# A nanobody against a Providencia helix-turn-helix protein

The nanobody covered a mostly helical surface of a helix-turn-helix domain-containing protein from Providencia. One helix presented several arginines around a tyrosine and a leucine, while another offered acidic side chains among leucines.

Target sequence: MGIKARYGKETPLTSKQHLAQAVGRQIYLTRRGRGLTGSELAEKLGVSQQQVSRYERGVCRIDVDALVYLLNQLNVPLDVFFHDVSLTLKELSPETYAQYHSLFSPVVNLTRDQYVLMKANHYFN

Starting nanobody: QVQLVESGGGMVQPGGSLRLSCAASGFTFSSYYMSWVRRAPGKGPEWVSYISTSSSLIIYADSVKGRFTISRDNAKNTLYLQMNSLKPEDTALYYCARESISGVGGFDYWGQGTQVTVSS

Computed backbone of the complex, before any changes:
Amino acid sequence: MGIKARYGKETPLTSKQHLAQAVGRQIYLTRRGRGLTGSELAEKLGVSQQQVSRYERGVCRIDVDALVYLLNQLNVPLDVFFHDVSLTLKELSPETYAQYHSLFSPVVNLTRDQYVLMKANHYFN
Amino acid sequence: QVQLVESGGGMVQPGGSLRLSCAASGFTFSSYYMSWVRRAPGKGPEWVSYISTSSSLIIYADSVKGRFTISRDNAKNTLYLQMNSLKPEDTALYYCARESISGVGGFDYWGQGTQVTVSS
């Protein structure tokens, strides 16, 4: 999967681009899980709807402070969010996932029971 | 060419259960993220649940968490939604939807839907 070039040929995504896609996709899925439109999230963040779309598509970087603010507004624990990012990344690019595996170790080594409980406590509260 | 055919809807009383199925054809099912979307009478579409290609990532709308379970069988090209503890507000036409290849911004195909009616 890649970005189409000017003449219809696709260019493979870089590791950074896959990471940005994984983060952005997880923002999108988190927003959808809260039942929020892109406009409603934009209002919460104090940015335009177009900026939210750019974050979600992974075509621009989101600053760490903006991400922390976003997760606080959506009441999503950081470890839950990045656990899900790592799973999305693994599906998008196993190579990129392997490159960052040691960084994700604390969140990907949860047992299935611990993960289910963590998600249940978060998504039900 | 792409086809998604939902089944398993019906009438149930509050607290009841139903299992929806979606038969996929005309594309490589195992390569696509899938969702369930519903449309209640007089309302716009509401996303219900999302499942990744390997089932490793599953997300639910807040309104159905703890009551609904999404699953898939890639060998049978079939998506499922187990719905337990059904409420009148779950009454809707339920669609099986294929997530866009970009992974954000909507669905590129869905079926005709299967009706779920929850009433006493």

All structures and outcomes here were predicted by computer and judged at the interface, with nothing measured. Numbering runs sequentially along each chain and follows no antibody scheme.

At the start, the binder's CDR2 loop surrounded target Glu91 with hydrogen bonds, CDR3 lay against target Arg25, Tyr28, Arg32 and Arg57, and the framework met target Arg32 through Arg34. Each design was built from, and compared with, the best so far, called the incumbent.

## Design 1

The swap Gly105Gln added a polar side chain in CDR3, where the glycine had only grazed target Tyr28. Predicted engagement of the target waned, and the starting design stayed. The variant could not be placed reliably, so its contacts offered no explanation.

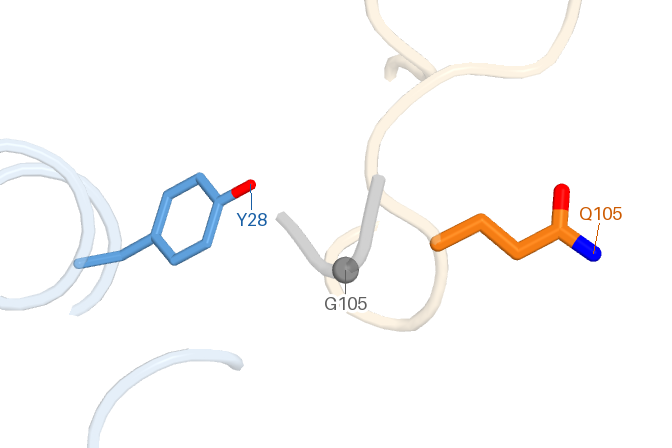
Gly105Gln laid onto the incumbent's pose near target Tyr28, with the old residue gray, the new one orange and the target blue. The close-ups each come from a single predicted structure, whose polar contacts are dashed; the discussion ignores those that don't recur across predictions.

## Design 2

Thr53Leu + Ser55Gly + Gly103Ser + Gly105Phe changed both loops. In CDR2, Thr53 had hydrogen-bonded to target Glu91, and Ser55 had no steady partner. Both CDR3 glycines had brushed target Tyr28, with Gly103 also near target Arg25.

Modelled binding dropped, and the swaps were discarded. No dependable pose emerged, and the loss could not be assigned to any one swap.

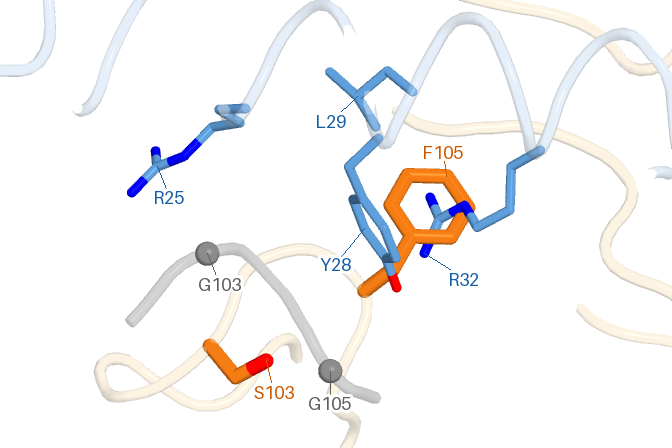
Gly105Phe + Gly103Ser laid onto the incumbent's pose, with target Arg25, Tyr28, Leu29 and Arg32.

## Design 3

Next came Tyr33Trp + Thr53Asn + Ile59Val + Glu99Lys. Tyr33 in CDR1 had hydrogen-bonded to target Arg25 and leaned on target Glu91, the partner of binder Thr53. Ile59 in CDR2 had made only glancing contacts, while Glu99 in CDR3 had formed a salt bridge with target Arg32.

The mutant was expected to bind less avidly than the incumbent and was dropped. Its placement was uncertain. A lysine facing arginines may have been repelled, though that swap was not tested alone.

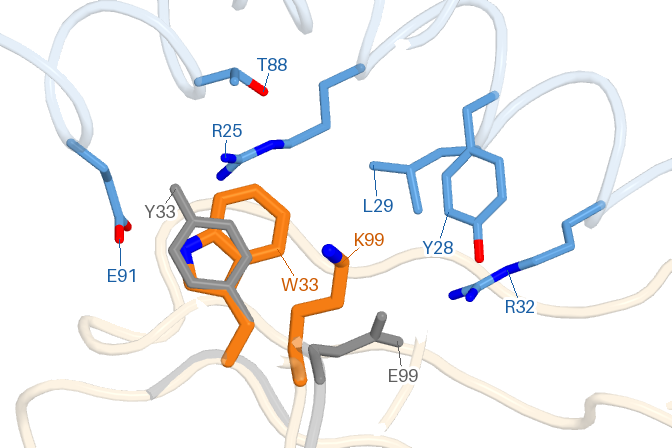
Tyr33Trp + Glu99Lys overlaid on the incumbent's pose, with target Arg25, Arg32 and Glu91 among the residues drawn.

## Design 4

Ser54Lys + Glu99Arg + Ser102Pro + Gly105Tyr replaced residues that had respectively hydrogen-bonded to target Glu91, paired with Arg32, bonded through the backbone to Arg25 and skimmed Tyr28.

Computed engagement weakened, leaving the incumbent in place. There was no trustworthy pose to inspect. Reversing the charge at binder position 99 and constraining CDR3 with proline were both plausible costs.

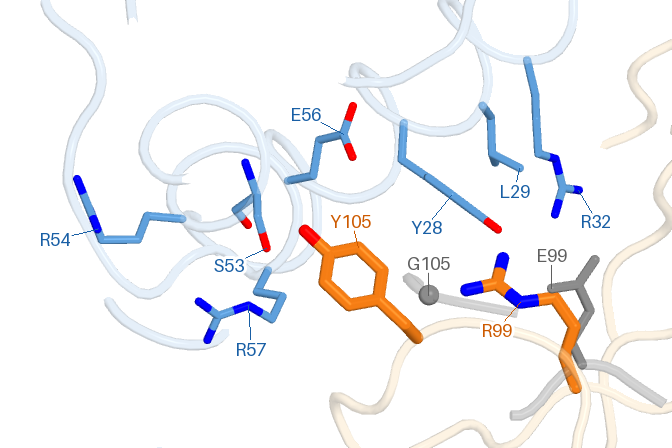
Gly105Tyr + Glu99Arg laid onto the incumbent's pose, with target residues including Tyr28, Arg32, Glu56 and Arg57.

## Design 5

Gly105Pro + Phe107Pro put two prolines into CDR3, where the glycine had lightly touched target Tyr28 and the phenylalanine target Arg32. Binding fell in the model, and the pair was set aside. Proline restricts the backbone and may have reshaped the loop, but the pose was too uncertain to tell.

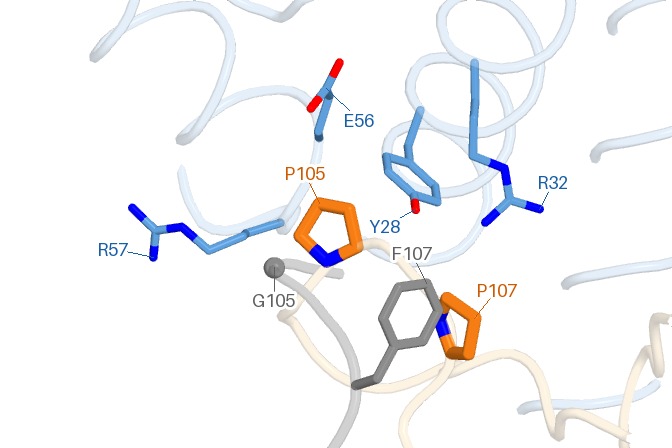
Gly105Pro + Phe107Pro with target Tyr28, Arg32, Glu56 and Arg57.

## Design 6

Thr53Lys + Gly103Ser + Gly105Phe + Phe107Leu exchanged one hydrogen-bonding partner of target Glu91 and three CDR3 residues that between them had grazed target Arg25, Tyr28 and Arg32.

The mutant was predicted to bind less tightly than the incumbent, which stayed. Lysine could in principle pair with target Glu91, but no reliable structure showed whether it did.

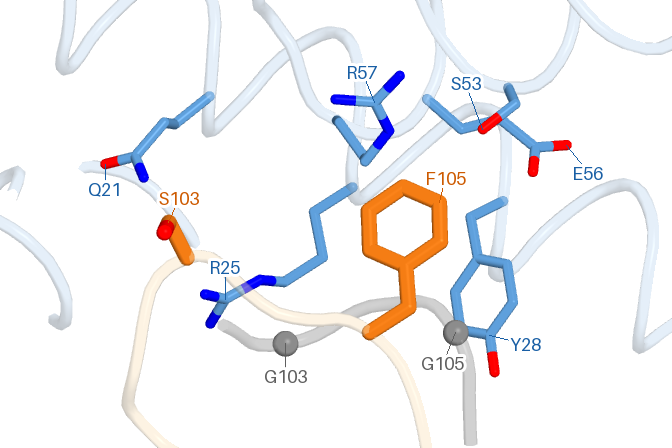
Gly105Phe + Gly103Ser overlaid on the incumbent's pose, with target residues including Arg25, Tyr28, Glu56 and Arg57.

## Design 7

Thr53Ile + Ser56Met + Gly105Pro + Phe107Pro combined the two prolines with hydrophobic replacements for two CDR2 residues that had hydrogen-bonded to target Glu91. The old CDR3 residues had only brushed target Tyr28 and Arg32.

Predicted engagement intensified greatly, and this design became the incumbent.

In CDR2, Ile53 kept the backbone hydrogen bond to target Glu91, and Met56 settled against target Leu87. In CDR3, Pro105 nestled against target Tyr28, Glu56 and Arg57, while Pro107 hardly reached Tyr28. Target Arg25 gained a hydrogen bond to the backbone of binder Ser100, losing its bonds to binder Tyr33 and Ser102 and its packing with Val104.

Methionine suits a leucine neighbour, and a proline ring sits well against tyrosine, so better packing probably contributed. Since the prolines alone had lowered predicted binding in design 5, the CDR2 swaps were evidently needed for this gain.

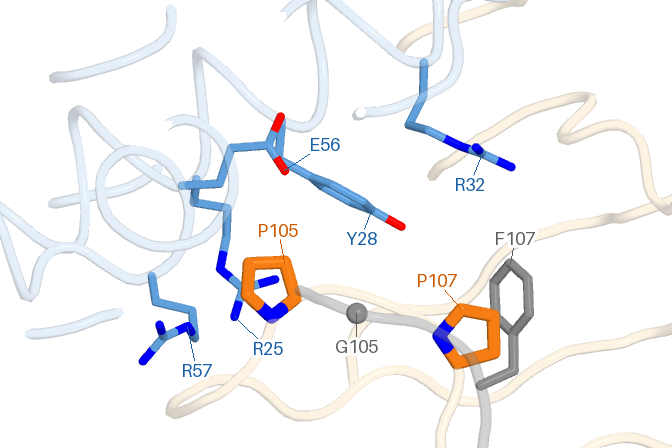
Gly105Pro + Phe107Pro with target Arg25, Tyr28, Arg32, Glu56 and Arg57.

## Design 8

Ser52Asn lengthened a CDR2 residue that had hydrogen-bonded to target Glu91. Modelled binding dropped sharply, and the incumbent was retained. No convincing pose was found. Asparagine can also donate a hydrogen bond, so the trouble may have been its fit in this particular sequence.

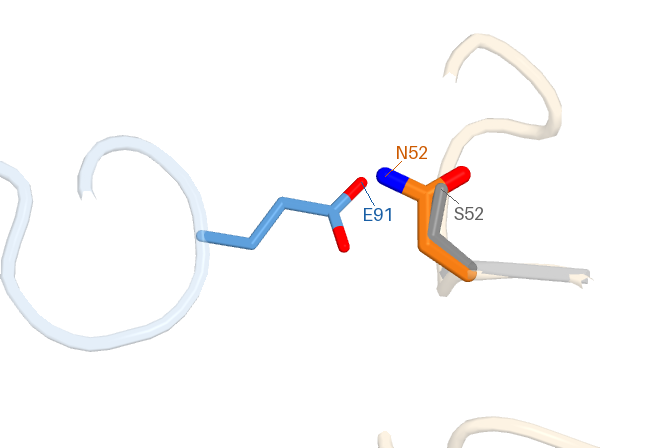
Ser52Asn laid onto the incumbent's pose beside target Glu91.

## Design 9

Ile53Thr + Met56Ser + Pro105Gln + Pro107Leu restored the original CDR2 and replaced both prolines. The outgoing CDR2 residues had contacted target Glu91 and Leu87, and the prolines, chiefly Pro105, target Tyr28, Glu56 and Arg57.

The mutant was expected to bind far less avidly than the incumbent and was rejected. It had no well-defined placement, but giving up the packing of binder Met56 and Pro105 was a likely cost.

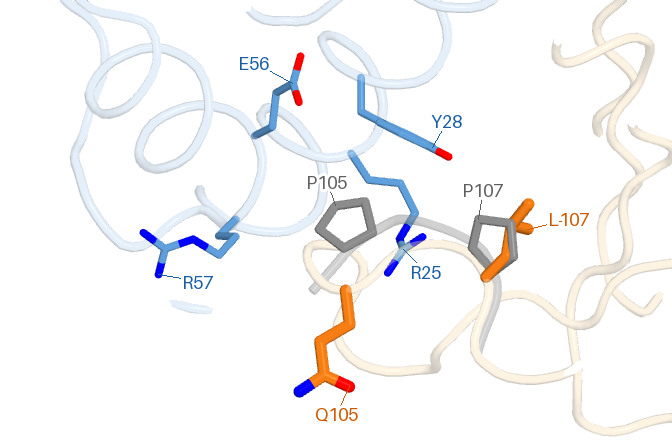
Pro105Gln + Pro107Leu overlaid on the incumbent's pose, with target Arg25, Tyr28, Glu56 and Arg57.

## Design 10

Ser102Gln extended a CDR3 residue that by now only skimmed target Arg25 and Leu92. Computed engagement strengthened, and the swap was carried forward.

Gln102 rested against target Leu92, presumably thanks to its longer reach. Binder Met56 also gained packing with the target loop at Asn109, Leu110 and Thr111, so part of the benefit may have been indirect.

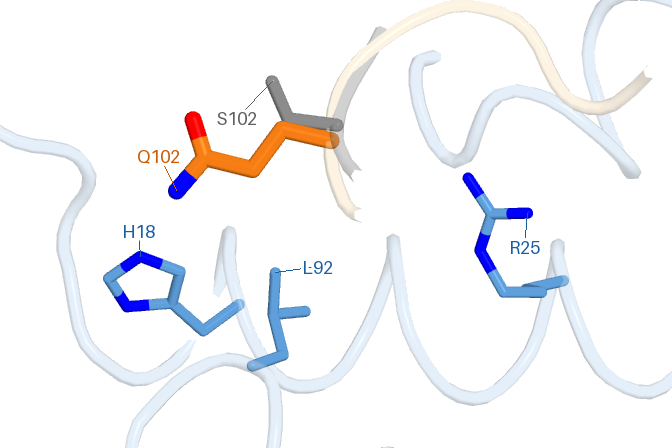
Ser102Gln with target His18, Arg25 and Leu92.

## Design 11

Gly106Met replaced the glycine between the CDR3 prolines, which had lightly touched target Tyr28. Binding fell steeply in the model, so the glycine stayed.

Methionine likewise only grazed target Tyr28. Binder Pro105 gained a backbone hydrogen bond to that tyrosine, but binder Leu57 and Val104 lost their packing against target Arg112 and Arg57, respectively. The added bulk, or the loss of glycine's backbone freedom, probably disturbed how the binder sat.

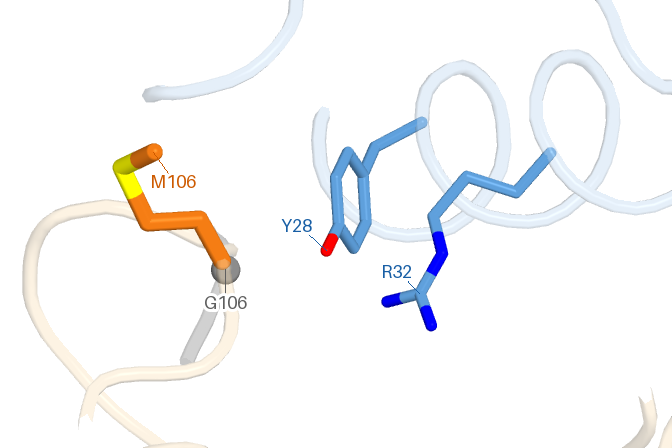
Gly106Met with target Tyr28 and Arg32.

## Design 12

Ile53Thr returned a hydroxyl to CDR2, where isoleucine had bonded to target Glu91 only through its backbone. The mutant was predicted to bind less avidly than the incumbent, and isoleucine was kept.

Threonine added a hydrogen bond and packing with target Glu91, yet binder Met56 lost its hold on target Asn109, Leu110 and Thr111. That loss apparently outweighed the local gain, perhaps because an extra hydrogen bond adds little to an already well-supplied carboxylate.

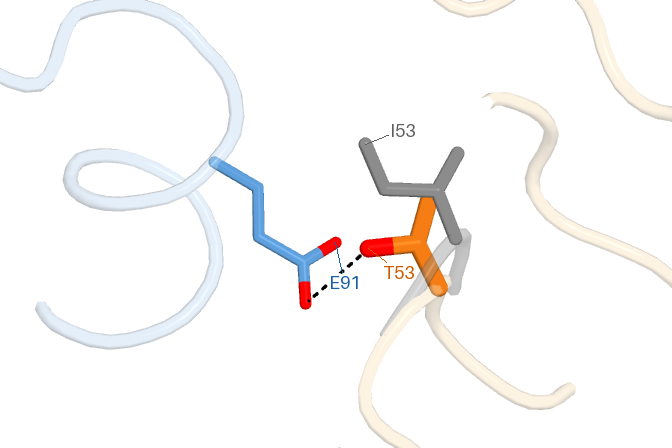
Ile53Thr beside target Glu91.

## Design 13

Ser52Asn + Val104Ala altered a CDR2 serine hydrogen-bonded to target Glu91 and a CDR3 valine resting on target Arg57. Predicted engagement intensified, and both swaps entered the incumbent.

Binder Asn52 kept the bond to target Glu91 and added packing against it. Ala104 still reached target Arg57, and neighbouring Pro105 gained packing with target Arg25. Ser52Asn had fared very poorly in design 8, so its effect seemed to depend on Ala104, the Gln102 acquired since, or both.

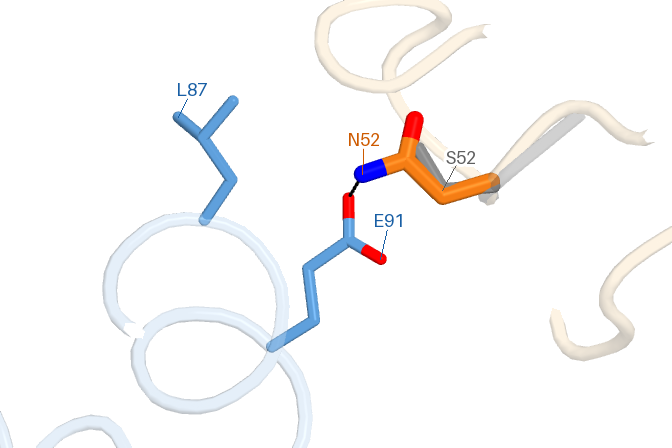
Ser52Asn with target Leu87 and Glu91.

## Design 14

Tyr33Arg + Tyr50Lys + Glu99Asp + Gly106Tyr spanned all three CDRs. Binder Tyr33 and Tyr50 had lain against target Arg25 and Leu29, respectively. Glu99 now formed its salt bridge with target Arg25, and Gly106 brushed target Arg25 and Tyr28.

Modelled binding dropped heavily, and the design was discarded. No secure pose resulted. New positive charges beside an arginine-rich helix seemed unfavorable, though any of the swaps could have contributed.

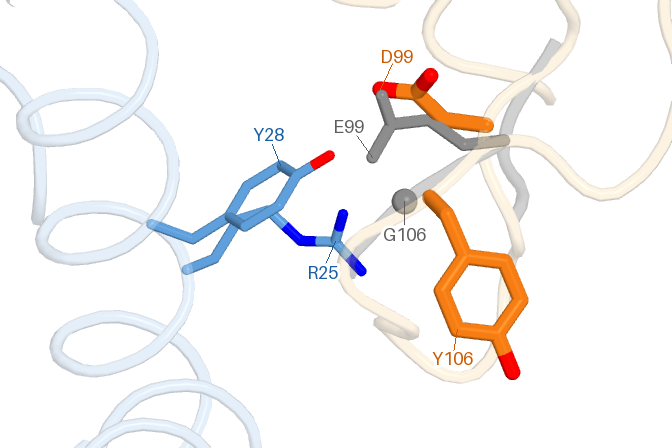
Gly106Tyr + Glu99Asp laid onto the incumbent's pose, with target Arg25 and Tyr28.

## Design 15

Glu99Asp + Ile101Val shortened two CDR3 residues that had held target Arg25, the first by a salt bridge and the second by a backbone hydrogen bond.

The mutant was expected to bind much more weakly than the incumbent, which stood. Its pose was unresolved. Aspartate keeps the charge but may have fallen short of the arginine, and the valine could also have altered the loop.

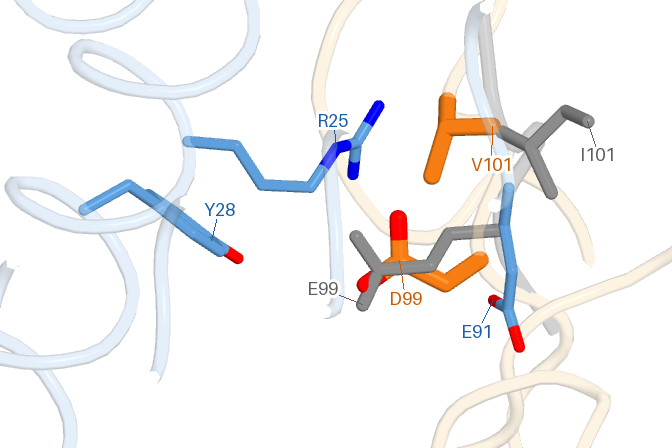
Ile101Val + Glu99Asp overlaid on the incumbent's pose, with target Arg25, Tyr28 and Glu91.

## Design 16

Asn52Ser + Ala104Val + Pro105Gln + Pro107Leu undid design 13 and replaced the prolines. Asn52 had engaged target Glu91, and Ala104 target Arg57. Pro105 had sat against target Arg25, Tyr28, Glu56 and Arg57, with Pro107 just reaching Tyr28.

Computed engagement waned markedly, and none of the swaps was kept.

Binder Ser52 still bonded to target Glu91, but Val104 only grazed target Arg57, as Leu107 did target Arg32. Gln105 leaned on target Tyr28 and hydrogen-bonded to the backbone of target Glu56. Binder Glu99 regained its bridge to target Arg32, and Gly106 made a backbone bond to target Tyr28. These polar gains apparently could not replace the lost packing and loop rigidity.

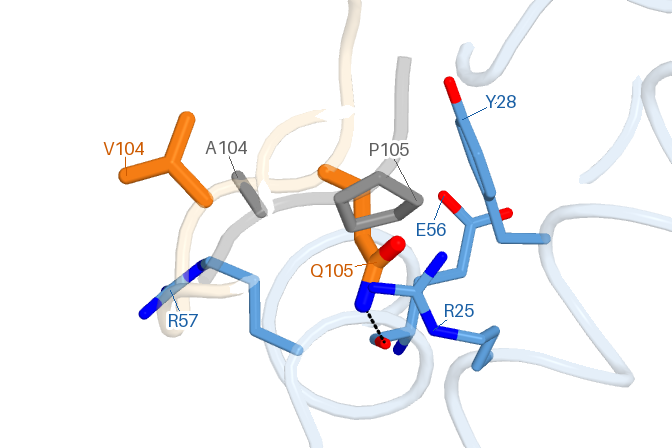
Pro105Gln + Ala104Val with target Arg25, Tyr28, Glu56 and Arg57.

## What this target wants from a binder

The best overall was design 13, carrying Ser52Asn + Thr53Ile + Ser56Met + Ser102Gln + Val104Ala + Gly105Pro + Phe107Pro. It was predicted to bind far better than the start, with a confidently modelled interface.

Final nanobody: QVQLVESGGGMVQPGGSLRLSCAASGFTFSSYYMSWVRRAPGKGPEWVSYINISSMLIIYADSVKGRFTISRDNAKNTLYLQMNSLKPEDTALYYCARESIQGAPGPDYWGQGTQVTVSS

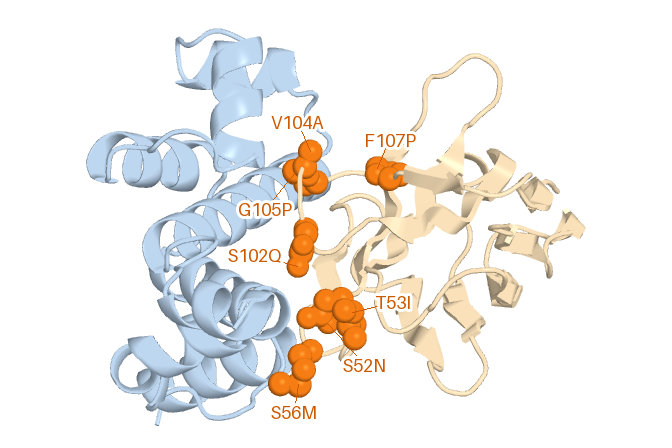
The final complex, with the target pale blue, the binder pale orange and side chains that differ from the start as orange spheres.

In CDR2, the predictions favored hydrogen bonds to target Glu91 with hydrophobic packing alongside. Binder Asn52, Ser54 and the backbone of Ile53 supplied the bonds, and isoleucine did better than threonine at that position. Met56 and Leu57 together covered target Asp84, Leu87 and Asn109 through Arg112.

In CDR3, they favored glutamate at 99 for target Arg25, supported by the backbones of binder Ser100 and Ile101, and glutamine over serine at 102. A compact Ala104, Pro105, Gly106, Pro107 segment suited the surface around target Tyr28 and Arg57. Along the arginine-rich helix, binder Tyr33, Trp47, Tyr50 and Ile59 provided aromatic and aliphatic packing, and binder Asp62 paired with target Arg34.

The predictions argued against bulk at binder position 106 and against trading packing for extra hydrogen bonds. Every design that replaced Glu99 or added lysine or arginine also fared worse, although those swaps always came with others. The prolines and Asn52 were favored only in combination with other swaps, so neither should be assumed to help on its own.